# A nanobody against a DUF1828 domain

The target is a DUF1828 domain-containing protein from the Terrabacteria group. Its site spans a partly hydrophobic strand surface, neighbouring loops and an acidic stretch of helix.

Target sequence: MLDLYEAVKNCKLGAFLRTFENRIIITTLIFFKNYDESVALYIEPTDEENTYIISDCHSVTDYWETMYINPDDFKEQISKIGISFEDRCFNSKIYATNEQDLHSSIWRFIEKLFLLANIELLK

Starting nanobody: QVQLQESGGGLVQAGGSLRLSCAASGYTVSDARNGWYRQAPGKEREFVAAINWAGSTNYADSVKGRFTISRDNAKNTVYLQMNSLKPEDTAVYYCAAKPLSGSGRRYWGQGTQVTVSS

Co-folded model of the target and the binder:
């Protein structure tokens, strides 16, 4: 069984890991352009083995609000990124049996967040 | 049940200062992103300032250098110190919270009026 906390720590994403309930909260050292707040994530296990939910912890929607980006103007572009959205958070379900697969899934998720943050550059 | 109560609004002359308070219950302010928004008559509600669980802050360009957001974890209260106030800062100010628990749902206070006279 993957030790989720240790595996996330070894991804070396940034400054702080914190457990809150069953979530591992990650305060990264990663920043969206012209933004003073780092990207935050959480990862939590599900009731399915080796399956996790990763969330941007409303980092993108907070960024959009601060930068006066209205997501209603970019619905088609957001849809093409292929990421779940619920209650102002972007989420993905990931499957990982080892640290390497977990790290790859986390970085792919972060890549999608950067596409969303730069949504105005997409057509 | 999350509840937010703003206080400290009022009438102030241009160049003056006010400190807004937001007393929170039903969650811990250090376990959330807490913020201030404002809405002037006939305008959309706009972002003013936020402080997250790690203590990182963000400000709207229009208030940078004049406003400071802070929190007191012992009192479970969020503050907005507003200095060098301008008539353009006149608005209803709302406290907002996005707790780390749950789905990222945002909760709002009822608002407090700030009026800056020239």
């Amino acid at each position: 069984m993957l030790d989720l906390y240790e595996a996330v720590k070894n991804c070396k994403l940034g400054a702080f890991l914190r457990t809150f309930e069953n979530r591992i909260i990650i305060t990264t050292l990663i920043f969206f352009k012209n933004y003073d707040e780092s990207v935050a994530l959480y990862i939590e296990p599900t009731d399915e083995e080796n399956t996790y939910i990763i969330s941007d912890c409303h980092s993108v929607t907070d960024y959009w609000e601060t930068m006066y980006i209205n997501p209603d103007d970019f619905k088609e572009q957001i849809s093409k990124i292929g990421i779940s959205f619920e209650d102002r958070c972007f989420n993905s379900k990931i499957y990982a049996t080892n640290e390497q697969d977990l790290h790859s899934s986390i970085w792919r998720f972060i890549e999608k967040l950067f596409l969303l943050a730069n949504i105005e550059l997409l057509k | 049940q999350v509840q937010l109560q703003e206080s400290g609004g009022g009438l102030v002359q241009a160049g003056g200062s006010l400190r807004l308070s937001c007393a929170a219950s039903g969650y811990t302010v250090s376990d959330a992103r807490n913020g201030w928004y404002r809405q002037a008559p006939g305008k959309e509600r706009e972002f003013v300032a936020a402080i997250n669980w790690a203590g990182s802050t963000n400000y709207a360009d229009s208030v940078k250098g004049r406003f400071t957001i802070s929190r007191d974890n012992a009192k479970n209260t969020v503050y907005l110190q507003m200095n060098s106030l301008k008539p353009e800062d006149t608005a209803v100010y709302y406290c907002a919270a996005k707790p780390l628990s749950g789905s990222g749902r945002r909760y709002w206070g009822q608002g407090t009026q700030v009026t800056v006279s020239s």

Numbering runs sequentially along each chain, without an antibody scheme. Nothing here has been assayed: the structures and all effects on binding are a model's predictions. Each mutant is compared with the parent sequence, meaning the best design so far.

## The strand surface and acidic patch

The first mutant combines A54D, L100I and G104P, and the predicted effect is strongly negative. In the parent, the binder's L100 backbone hydrogen-bonds to target R23, while A54 and G104 only graze the target. The mutant cannot be placed reliably, so the responsible mutation is unknown.

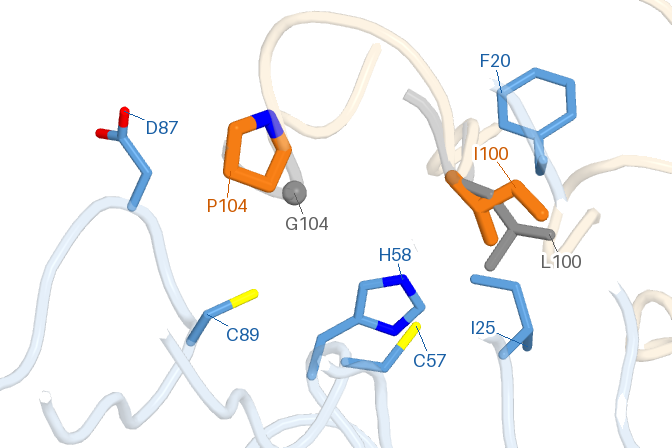
L100I and G104P on the parent's pose near target I25, H58 and D87, with old side chains gray, new ones orange and target residues blue. The close-ups each come from a single predicted structure, whose polar contacts are dashed; the text follows the consensus of the predictions, so the two can differ.

S30W, D31V and L100D together come out far behind in the prediction, with no dependable pose. Binder S30 had made a backbone hydrogen bond to target R18, and D31 a salt bridge to it. Valine cannot keep that bridge, which may contribute.

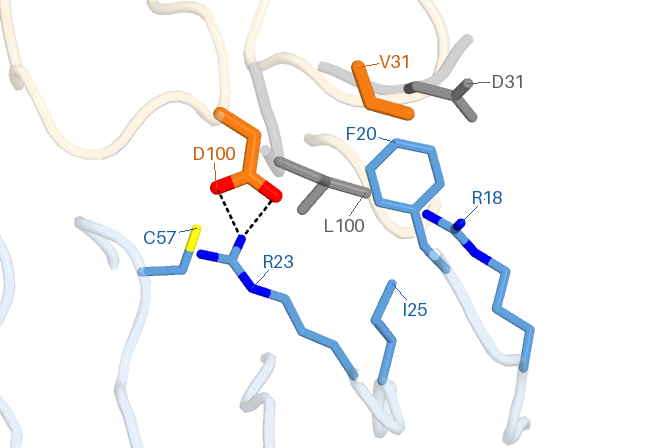
L100D and D31V with target R18, F20 and R23.

For R33E, W53M and T57H, the predicted loss is large and the docking uncertain. Binder R33 had formed salt bridges with target E37 and D62, where glutamate would probably be repelled. Methionine also lacks the ring with which W53 lay against target I25, A40 and C57 and hydrogen-bonded to T27.

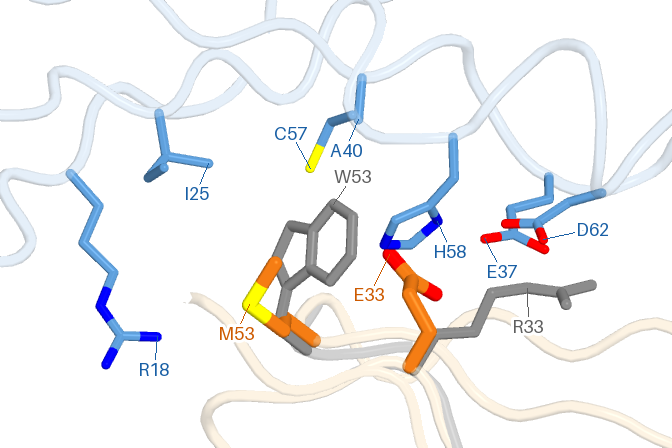
R33E and W53M on the parent's pose, with target I25, E37 and D62.

The mutant carrying N52R, W53R and S103T is inferior by the score, and its placement is also unresolved. Binder N52 had hydrogen-bonded to target E37, and S103 rested against target D87. Putting a charge on W53's largely nonpolar seat is one plausible cost.

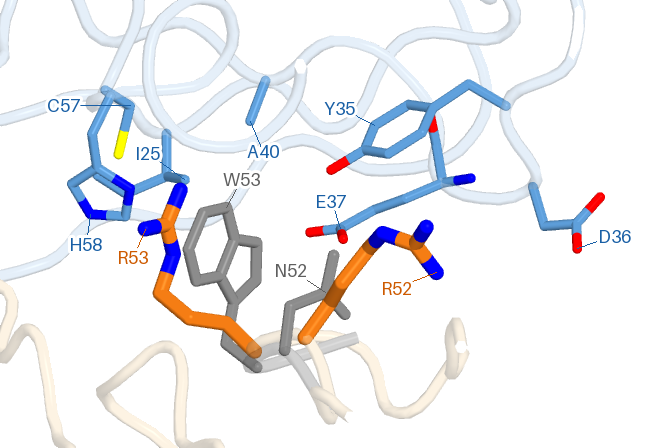
W53R and N52R on the parent's pose, with target I25, E37 and A40.

## CDR2 and the charges around CDR3

S56T alone gives a predicted gain and enters the parent sequence. This CDR2 serine had no lasting contact, whereas threonine leans against target E37. Its extra methyl group presumably fills a little space beside the acidic loop.

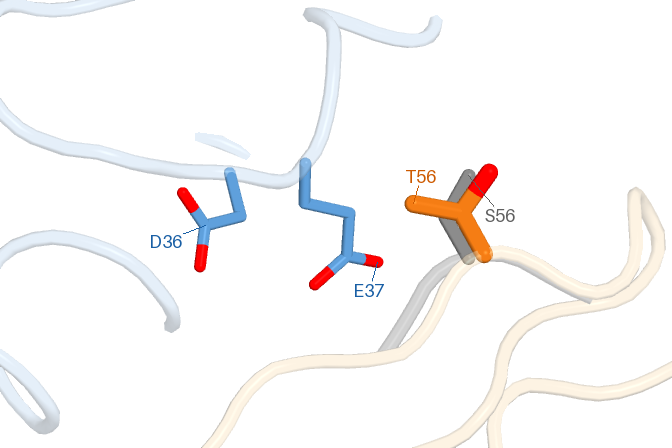
S56T beside target D36 and E37.

Next, K98F, S103D and R106E in CDR3 are favored by the calculation, and all are kept. Binder K98 and R106 had paired with target D62 and E65 respectively, but both sat near the positive target R88. Now F98 lies against target H58 and R88, with a backbone hydrogen bond to H58, and E106 forms a salt bridge with R88. D103 gives up the serine's hydrogen bond to target D87.

Elsewhere, binder R33 picks up target E65 and T66 while itself nearing R88; binder D31 loses its contact with F20, and W53 its T27 hydrogen bond and C57 packing. Better charge matching around target R88 may outweigh these losses, though no mutation is isolated.

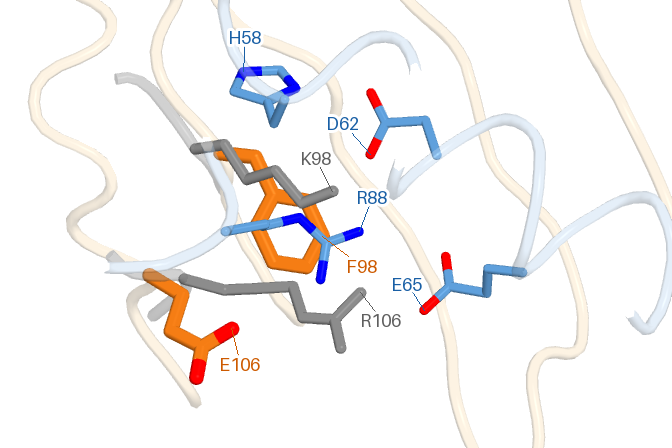
K98F and R106E with target H58, D62, E65 and R88.

R33K with S101D has a strongly negative predicted effect and leaves no trustworthy pose. Binder S101 had touched target F20, while R33 linked target Y35, E37, D62, E65 and T66. Lysine keeps the charge but probably cannot span that network as the broad guanidinium group does. The aspartate could also be responsible.

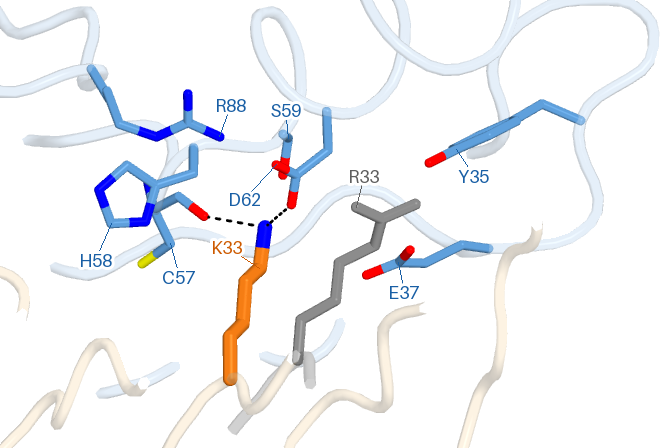
R33K with target Y35, E37 and D62.

S101Q with D103E comes out level in the prediction, so the parent stays. Binder Q101 keeps target F20, reaches I25 and adds a backbone hydrogen bond to R23, while E103 remains peripheral. The extra contacts bring no evident benefit.

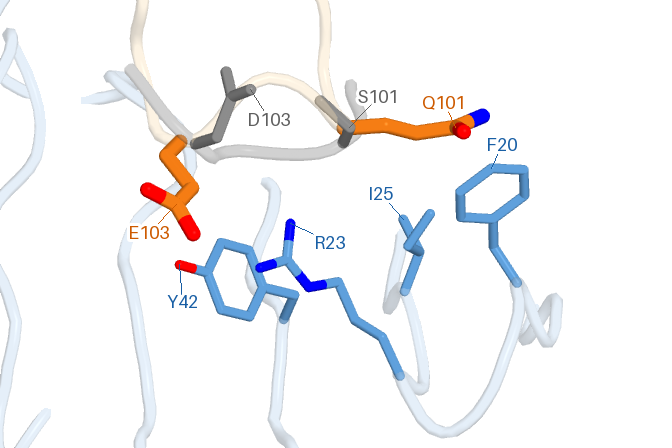
S101Q and D103E near target F20, R23 and I25.

Pairing T56N with S101R produces a predicted loss. Binder N56 trades packing on target D36 for F31 and hydrogen-bonds to S38, and R101 keeps F20 while bonding to R23 through its backbone. However, binder N58 loses its hydrogen bond to target D36. Disturbing that loop contact may cost more than the new bonds return.

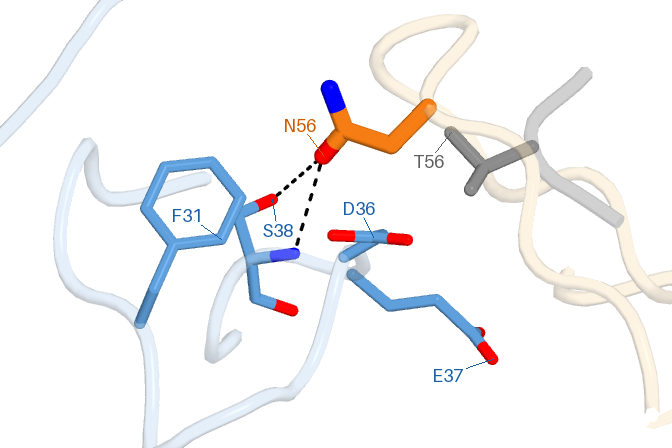
T56N with target F31, D36, E37 and S38.

## CDR3 along the strands

R105F makes no real difference to the score and is not kept. Either side chain merely brushes target D87, suggesting that this position contributes little directly.

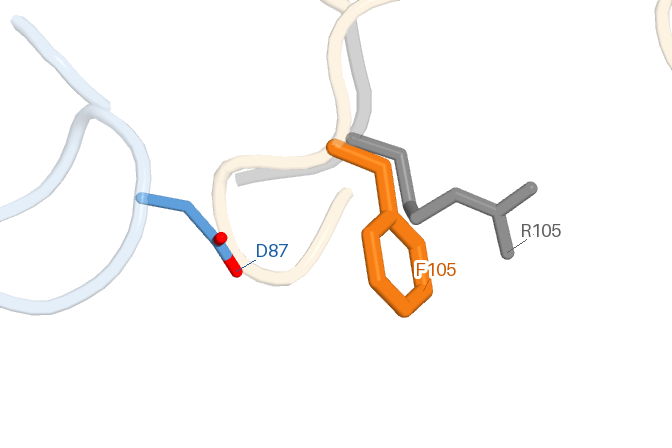
R105F beside target D87.

With L100Y, the calculation again shows no preference, and leucine stays. Tyrosine turns the leucine's glancing contacts into packing against target A40 and H58, but binder W53 loses A40. One ring seems simply to take over from another.

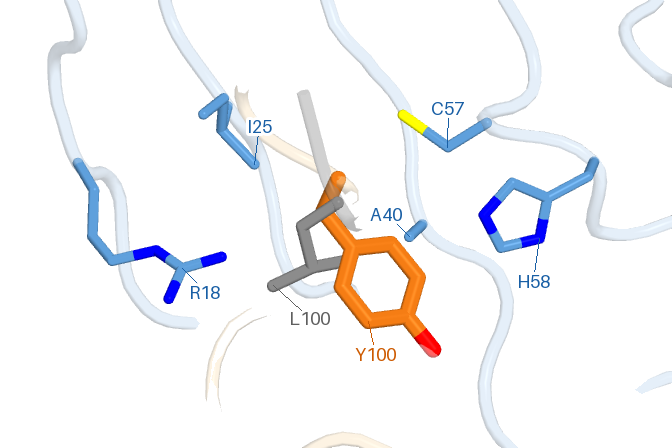
L100Y with target I25, A40 and H58.

The mutant with D103P, G104P and R105G comes out ahead in the prediction and becomes the parent sequence. Contacts do not explain this: the old residues only skimmed the target, and of the new ones only P104 grazes it, at R23. Consecutive prolines may help set the loop's shape. G104P was also in the first mutant, so its effect there may reflect its companions or that parent.

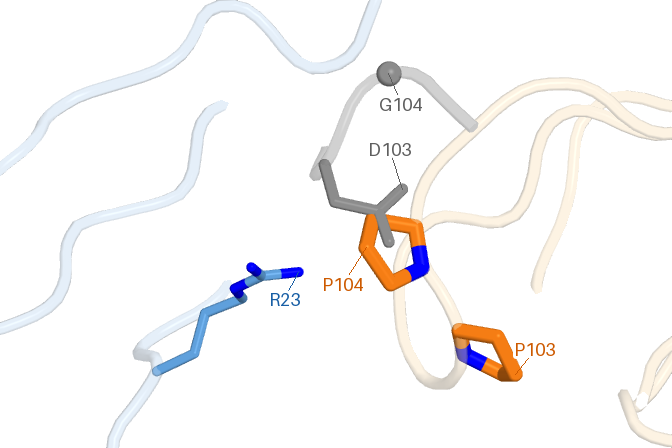
G104P and D103P near target R23, with the old binder laid onto the new pose.

S101G with G102S is superior by the score and is carried forward. Contact with target F20 passes from binder position 101 to S102, and the G101 backbone hydrogen-bonds to target R23. Binder P99 gains a backbone bond to target H58, L100 settles against A40, and D31 packs against R18. Shifting the glycine apparently lets CDR3 seat more closely.

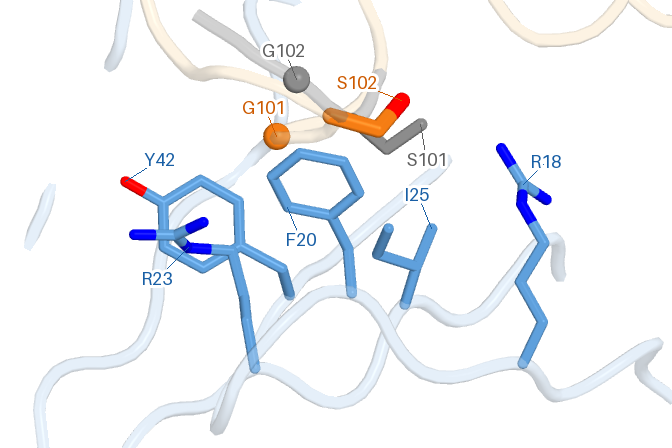
S101G and G102S with target R18, F20 and R23.

## The rim of the acidic loop

T56G with P99L is heavily disfavored by the calculation, and no reliable complex emerges. Glycine removes the binder side chain that lay on target D36 and E37. Leucine may loosen the CDR3 backbone where P99 bonded to target H58.

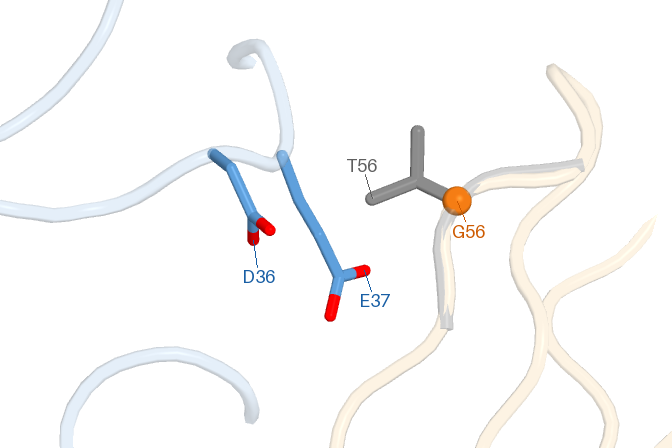
T56G on the parent's pose, beside target D36 and E37.

N52D, T56V and N58P bring a large predicted loss, again without a settled pose. Binder N52 had hydrogen-bonded to target E37, and N58 to both D36 and E37, with T56 packed alongside. Aspartate brings like charge to this loop, proline cannot donate hydrogen bonds and valine lacks threonine's hydroxyl; any of these could matter.

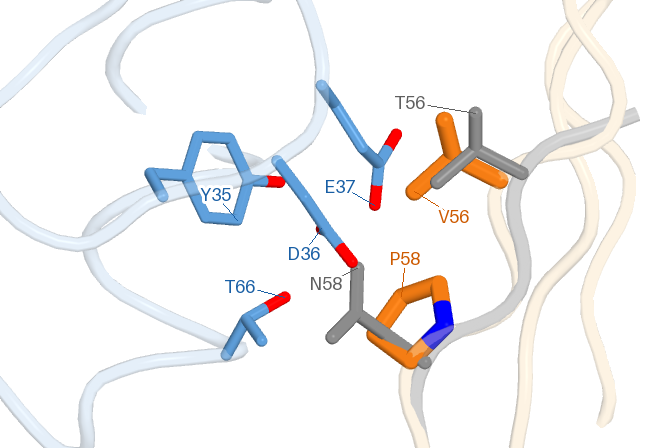
N58P and T56V on the parent's pose, with target D36, E37 and T66.

## The whole interface

The best design carries S56T, K98F, S101G, G102S, S103P, G104P, R105G and R106E. It is far ahead of the start in the prediction, and its interface is modelled with confidence.

Final sequence: QVQLQESGGGLVQAGGSLRLSCAASGYTVSDARNGWYRQAPGKEREFVAAINWAGTTNYADSVKGRFTISRDNAKNTVYLQMNSLKPEDTAVYYCAAFPLGSPPGEYWGQGTQVTVSS

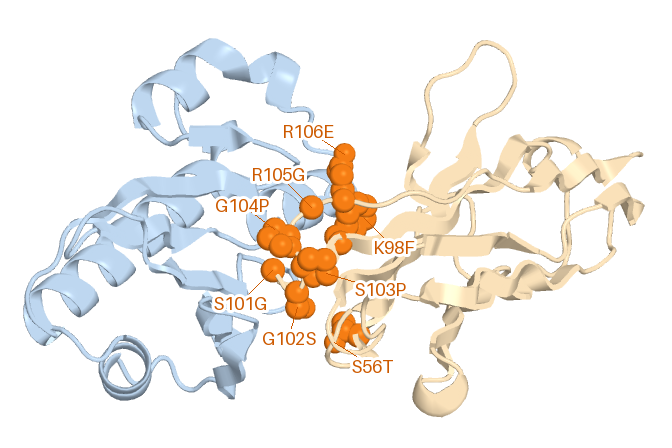
The final complex, with the target pale blue, the binder pale orange and side chains that differ from the start as orange spheres.

The predictions favor arginine at binder position 33, facing target E37, D62 and E65, and aspartate at 31 against target R18. Neutral polar side chains suit the target's D36–E37 loop: binder N52 and N58 supply hydrogen bonds and T56 packs, the only gain traced to a single mutation. The binder's framework adds Y37 and F47 against target E65, and D61 against target Y68.

The target's strand surface takes hydrophobic groups, with binder W53 on T27 and A40, and L100 on I25, A40 and C57. Binder F98 covers target H58 and R88. The rest of CDR3 seems to depend on shape, with P99 and G101 making backbone bonds to target H58 and R23, S102 meeting F20, and prolines following.

Though the evidence comes from combined mutations, the calculations argue against replacing binder R33 or W53, stripping hydrogen-bond donors from CDR2, pointing acids at the target's acidic patch, or crowding target R88 with positive charge. Larger side chains at binder positions 100 and 101 add contacts without a predicted gain.